# Side-chain swaps in a minibinder against steroid delta-isomerase

The target is steroid delta-isomerase from a Betaproteobacteria bacterium.

Target sequence: MSAVDVVQRQVEAYNNRDLNKFVSTYSETIAIFRMPSTEPSISGKGQLAEFYSTQRFNLPKLRAEIVNRIVLGDKVIDHERVWGVRDTPIEVAAIYQVVGGLIERVWFFSPE

Starting binder: QLYRISVAEARRIVEEAREADEPPPAASASEYSPADVMEGFLRLRRAERSGADSFELTEAQKRVLFYVLYVIEGIR

Backbone model:
Amino acid sequence: MSAVDVVQRQVEAYNNRDLNKFVSTYSETIAIFRMPSTEPSISGKGQLAEFYSTQRFNLPKLRAEIVNRIVLGDKVIDHERVWGVRDTPIEVAAIYQVVGGLIERVWFFSPE
Amino acid sequence: QLYRISVAEARRIVEEAREADEPPPAASASEYSPADVMEGFLRLRRAERSGADSFELTEAQKRVLFYVLYVIEGIR
């Protein structure tokens, strides 16, 4: 599965609030960073499932929009706009690193 | 104001920062605009696809791009 294919599968699972499908697109050693922090905010599938089940997929109006996408080697760079979390959409640049057909690392860049 | 950036120089700068384990100077967190991140990568990709030796960025886009390139290549 190509880098863009697995990231797109993850987006679709997110928008269906399908936890099992969502987690399945990630590696066991997933680490997610909210830059500029050097410590992951999420490490491993357990923390991934806990965060998304309690902080995202519980929200009935959750919807992620991919505003723009650039594919570069093993990386996918998405400008994401996320609705249904706050009164205004969350804007983020998300960079996914894909290894062996699974998402291994994510870096989030946001002005907030 | 636009800065002309060599593709080869951008790679060299990132490689040197990684070897020194010292990230390039970055804009403050409030300046991490998704638009600037995307534009930096878009221009880099266009230059690579066309075989161009360089591409142009604003100072903010340049700082963001170098910082981001350092961060995402530090685990490869």

Every structure here is predicted, and every outcome comes from scoring a predicted interface rather than from measurement.

## Variant 1: P34->G/V37->A

In the binder's second helix, P34 rests against target H79, E91, V92 and A93, while V37 meets target A93. What happens when both shrink?

Result: The variant ranks far lower than the starting design, which remains the reference. No reliable binding pose emerges. Lost nonpolar packing is a plausible cause, but this pair cannot separate the two swaps.

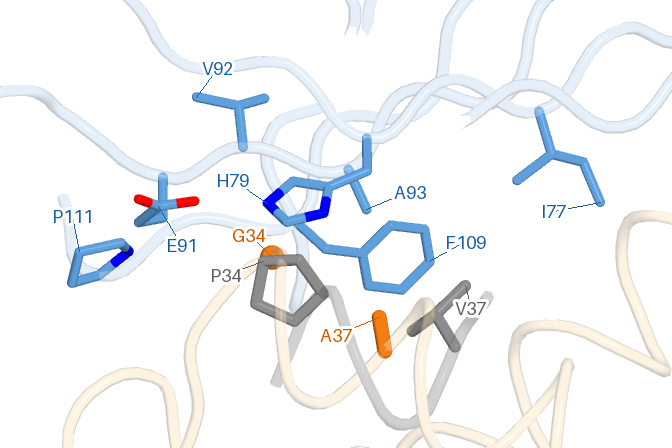
P34->G/V37->A near target H79, E91, V92 and A93, with old side chains gray, new ones orange and target residues blue. In every panel, a dashed line is a polar contact in that particular model; the text goes by what most predictions agree on, which may be fewer bonds.

## Variant 2: P34->D

How does aspartate fare in place of the binder proline that lies on target H79, E91, V92 and A93?

Result: Predicted affinity falls steeply, and the reference stands. The binder cannot be placed with confidence. A negative charge probably sits poorly beside target E91 and its nonpolar neighbors.

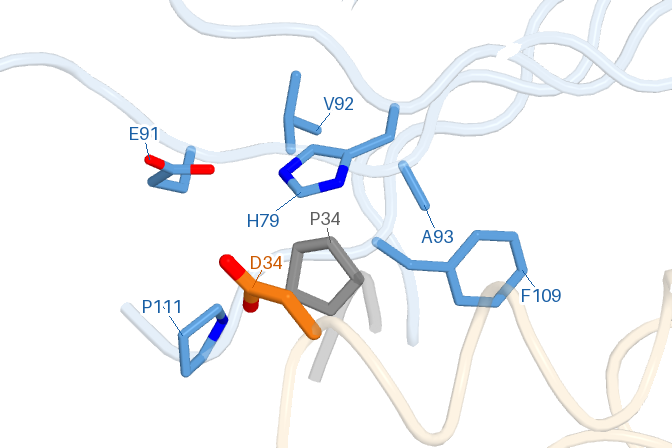
P34->D laid onto the reference pose, beside target H79, E91, V92 and A93.

## Variant 3: F41->L

Binder F41, also in helix 2, covers a hydrophobic patch of target I70, L72, I77 and I95. What does a smaller leucine do?

Result: Computed binding is essentially unchanged, so F41 stays. Leucine reaches only target I70 and I77, while binder L42 picks up I70. The patch seems to accept a nonpolar side chain with or without a ring.

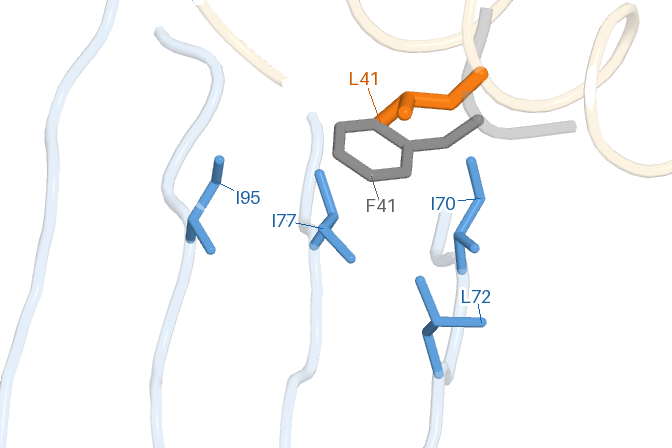
F41->L with target I70, L72, I77 and I95.

## Variant 4: I72->Y

Binder I72, in the loop after helix 3, nestles against target K75, I95 and W107 and makes a backbone hydrogen bond to K75. How does tyrosine compare?

Result: It is far inferior by the score and is dropped. Tyrosine keeps only the packing against K75, and binder V71 loses target M35. The ring may be the wrong shape for this site.

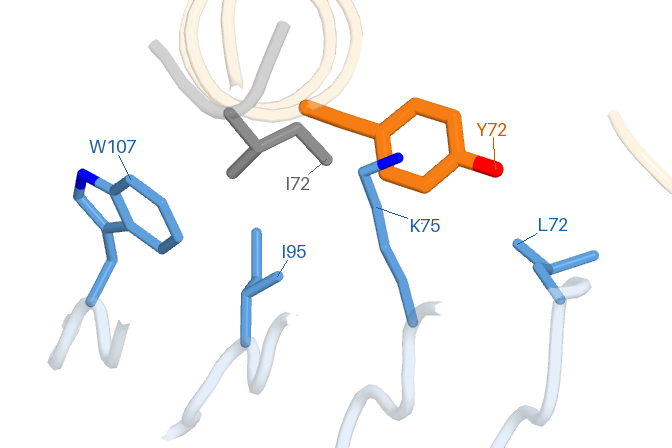
I72->Y with target K75, I95 and W107.

## Variant 5: M38->Y/R76->I

Binder M38, in helix 2, spans target N68, R69, I70, I77 and H79, while the binder's terminal R76 grazes target D74. What follows from tyrosine and isoleucine here?

Result: Predicted affinity rises, and both swaps enter the reference. Y38 lies against target N68, R69, I70 and H79, whereas I76 has no lasting contact. A broad ring may cover these strands better, though this pair alone cannot assign the credit.

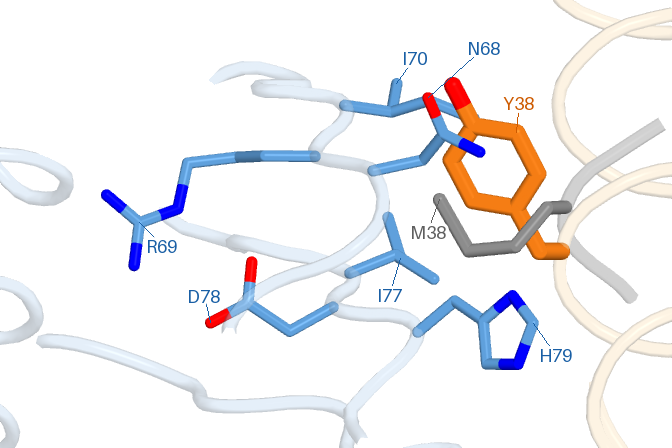
M38->Y with target N68, R69, I70, I77 and H79.

## Variant 6: A35->Q/Y38->K

In helix 2, binder A35 just brushes target H79, and Y38 covers target N68, R69, I70 and H79. How do two long, polar side chains fare?

Result: Computed binding goes down, and neither is kept. Q35 skims target H79 and E91, and K38 retains only N68 and H79. Lost coverage or a positive charge near target R69 could be responsible, but the swaps are not separated.

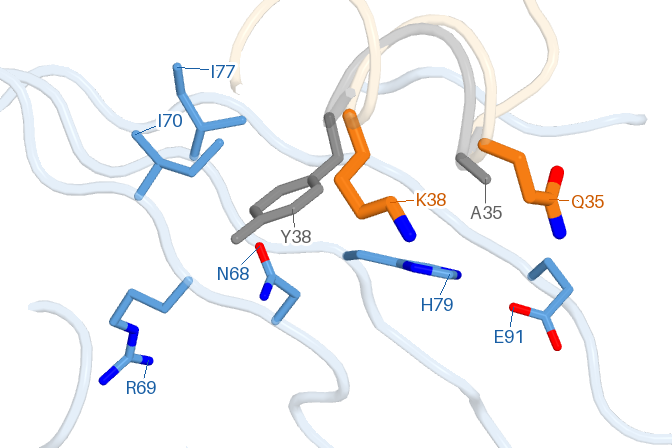
A35->Q/Y38->K with target N68, R69, I70, H79 and E91.

## Variant 7: P34->G

Binder P34 now sits on target E91, V92, A93 and P111. What does glycine do on its own?

Result: This variant ranks lower, so proline stays. Glycine makes only glancing contact with target E91, V92, A93 and F109. Removing the ring probably costs both packing and backbone rigidity.

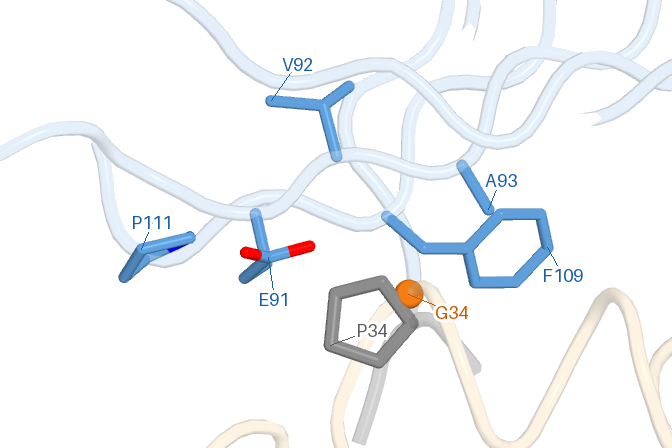
P34->G with target E91, V92, A93, F109 and P111.

## Variant 8: Y38->M

Binder Y38 lies across target N68, R69, I70 and H79. What if methionine returns while binder I76 remains?

Result: Predicted affinity falls sharply, and Y38 is retained. Methionine touches the same residues plus target I77, but binder E73 loses its backbone hydrogen bond to target K75. This points to tyrosine as the useful swap in variant 5, perhaps because a rigid, flat ring fits better than a flexible chain.

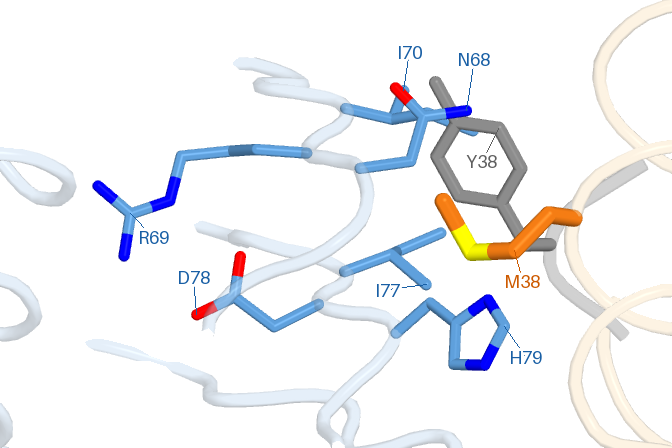
Y38->M with target N68, R69, I70, I77 and H79.

## Variant 9: I72->M

Binder I72 contacts target K75, I95 and W107. How does methionine, also nonpolar but unbranched, perform in this loop?

Result: The design ranks far lower and is set aside. Methionine keeps the same partners, so these contacts do not explain the drop. Elsewhere, binder A26 loses target P36 and binder V64 loses target F109, which may reflect a shifted fit.

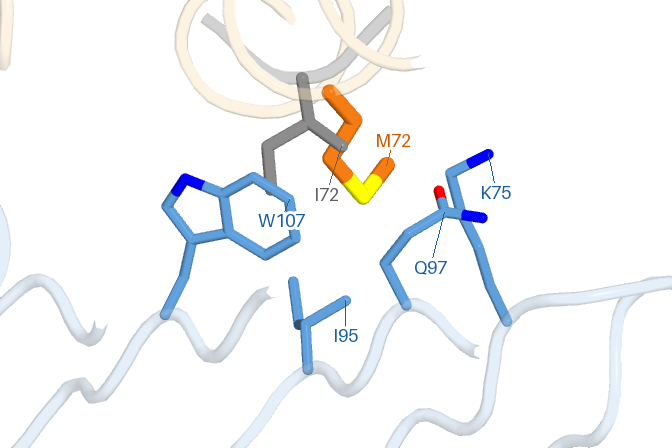
I72->M with target K75, I95 and W107.

## Variant 10: P34->I

What happens if a bulkier isoleucine takes binder P34's place against target E91, V92, A93 and P111?

Result: Computed binding goes down a long way, leaving the reference as it is. No dependable pose is found. Taken with glycine and aspartate, this suggests that proline's compact shape and fixed backbone matter beyond simple hydrophobicity.

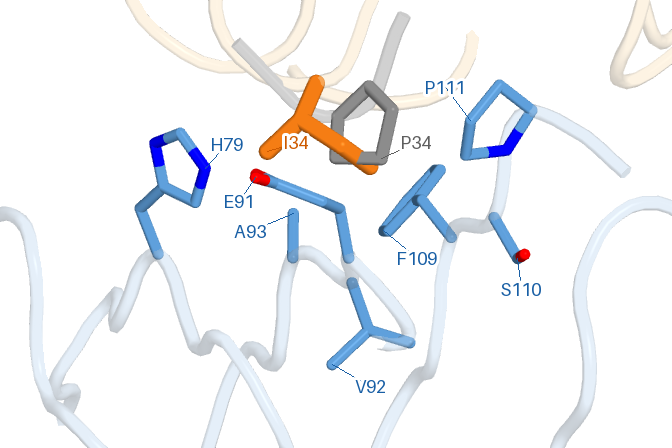
P34->I with target E91, V92, A93 and P111.

## Variant 11: V37->A

Binder V37, in helix 2, now meets target A93 and F109. What comes of trimming it alone to alanine?

Result: By the score, the variant is far inferior, and valine stays. The prediction settles on no trustworthy pose. Alanine is probably too short to fill the space beside those target residues.

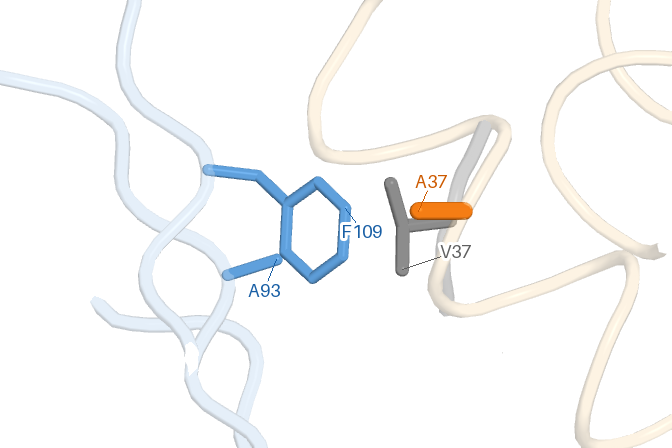
V37->A laid onto the reference pose, beside target A93 and F109.

## Variant 12: V37->F

And if binder V37, against target A93 and F109, grows into phenylalanine?

Result: Predicted affinity falls, so the reference holds. The ring keeps target F109 and reaches I77 and I95, but leaves A93. Binder Y38 loses target R69, and binder F41 trades target I95 for I70, suggesting that the added bulk displaces its neighbors.

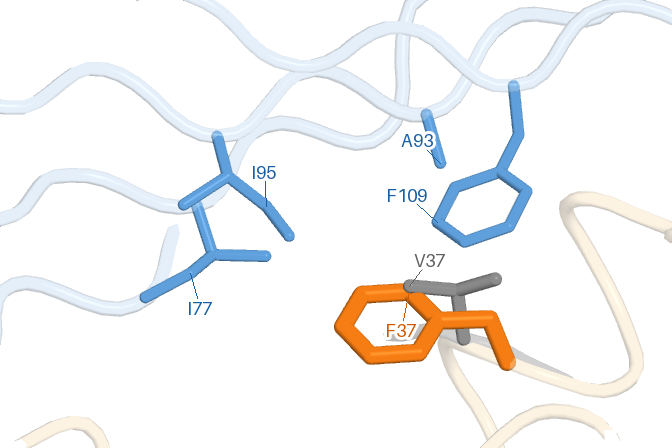
V37->F with target I77, A93, I95 and F109.

## Variant 13: V37->Y/I72->L

Binder V37 touches target A93 and F109, and binder I72 touches target K75, I95 and W107. How do tyrosine and leucine fare together?

Result: The pair ranks far lower and is not carried forward. Its placement on the target is uncertain. Other variants suggest that both positions are sensitive to shape, so either swap could be responsible.

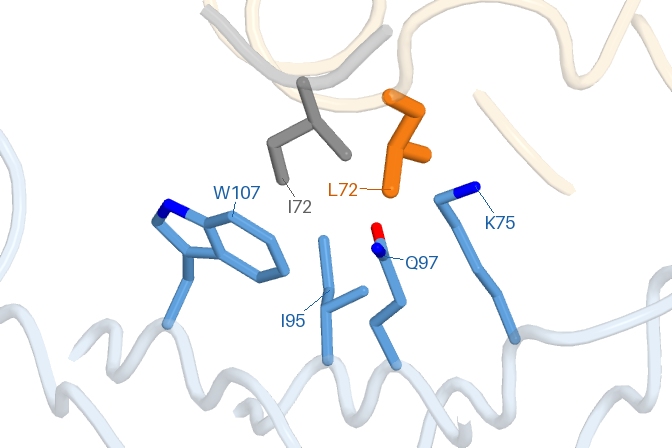
I72->L laid onto the reference pose, beside target K75, I95 and W107.

## Variant 14: Y38->Q

Binder Y38 presents its ring to target N68, R69, I70 and H79. What does glutamine's amide do there?

Result: Computed binding goes down, and tyrosine remains. Glutamine hydrogen-bonds to target N68 and to the backbone of N68 and I77, and it still rests on N68, I70 and H79. Those bonds may not repay the cost of losing the ring and stripping water from an amide.

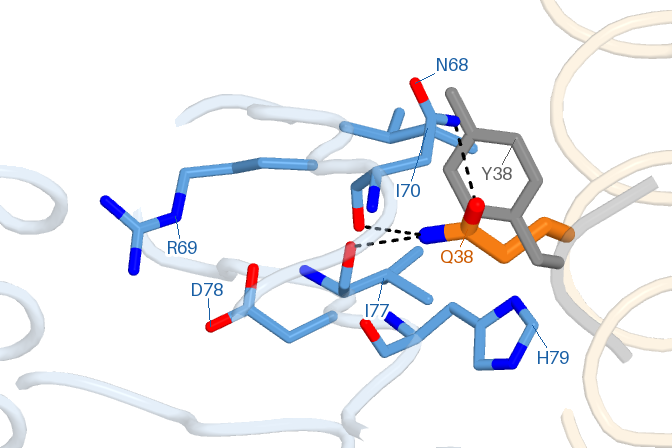
Y38->Q with target N68, I70, I77 and H79.

## Variant 15: A35->I

Binder A35, in helix 2, scarcely reaches target H79. What is the effect of isoleucine?

Result: The variant is superior by the score and becomes the reference. I35 sits against target H79, and binder V71 gains target T38. The larger nonpolar side chain likely fills space that alanine leaves open.

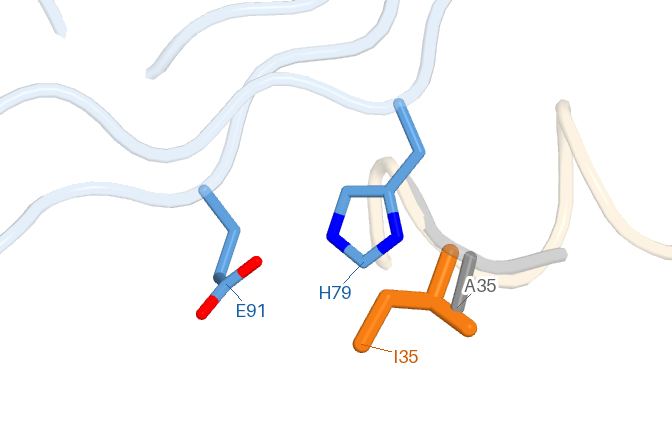
A35->I with target H79 and E91.

## Variant 16: I75->L

Binder I75, in the C-terminal loop, leans on target K75. What happens with its isomer, leucine?

Result: Predicted affinity rises, and the swap is kept. Leucine also leans on K75, so the local contacts offer little explanation. Binder F41 gains target I70 and L72 while losing I95, and binder R45 loses target I70, hinting that the interface settles differently.

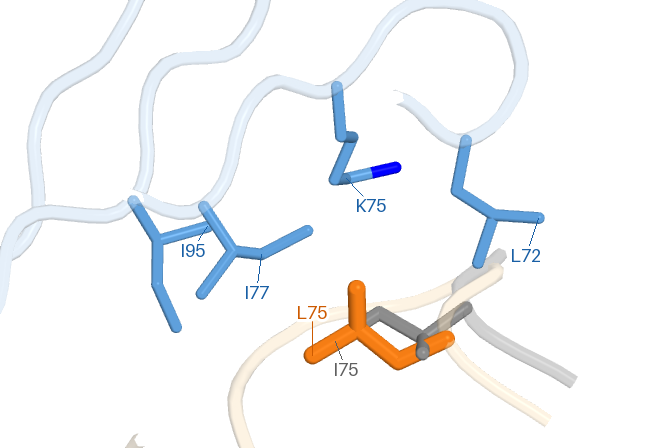
I75->L with target L72, K75, I77 and I95.

## The resulting design

The best design is variant 16, which carries A35->I/M38->Y/I75->L/R76->I and ranks far higher than the start, with a confidently predicted interface.

Final binder: QLYRISVAEARRIVEEAREADEPPPAASASEYSPIDVYEGFLRLRRAERSGADSFELTEAQKRVLFYVLYVIEGLI

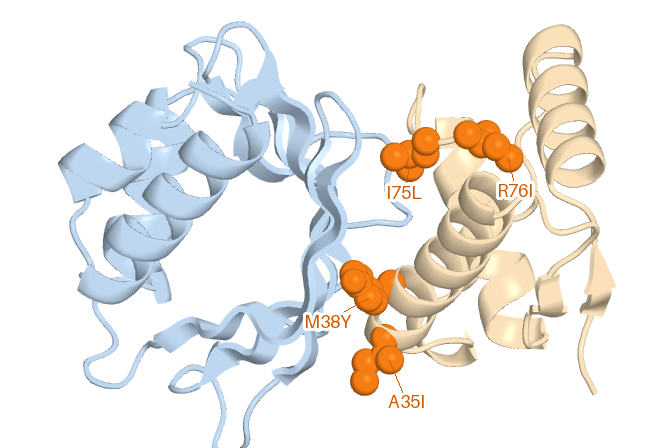
The whole final complex, with the target pale blue, the binder pale orange and side chains that differ from the start as orange spheres.

## What does this target want from a binder?

The predictions favor a largely nonpolar helix face laid across the target's strands. On the binder, that means proline at 34 against target E91, V92 and A93, isoleucine at 35 against target H79, and valine at 37 against target A93 and F109. Tyrosine is preferred at 38, where it covers target N68, R69, I70, I77 and H79 in the final model and hydrogen-bonds to the backbone of R69. At binder position 41, phenylalanine and leucine score alike.

In the binder's C-terminal loop, the predictions favor isoleucine at 72 against target K75, I95 and W107, and leucine at 75 beside target K75. Binder helix 3 adds contacts with target M35, P36 and F109, though its preferences are untested.

The swaps to avoid, by these predictions, are those that replace binder P34, shrink or enlarge V37, exchange the Y38 ring for a flexible chain, or reshape I72, even when the new residue keeps the same partners or adds hydrogen bonds.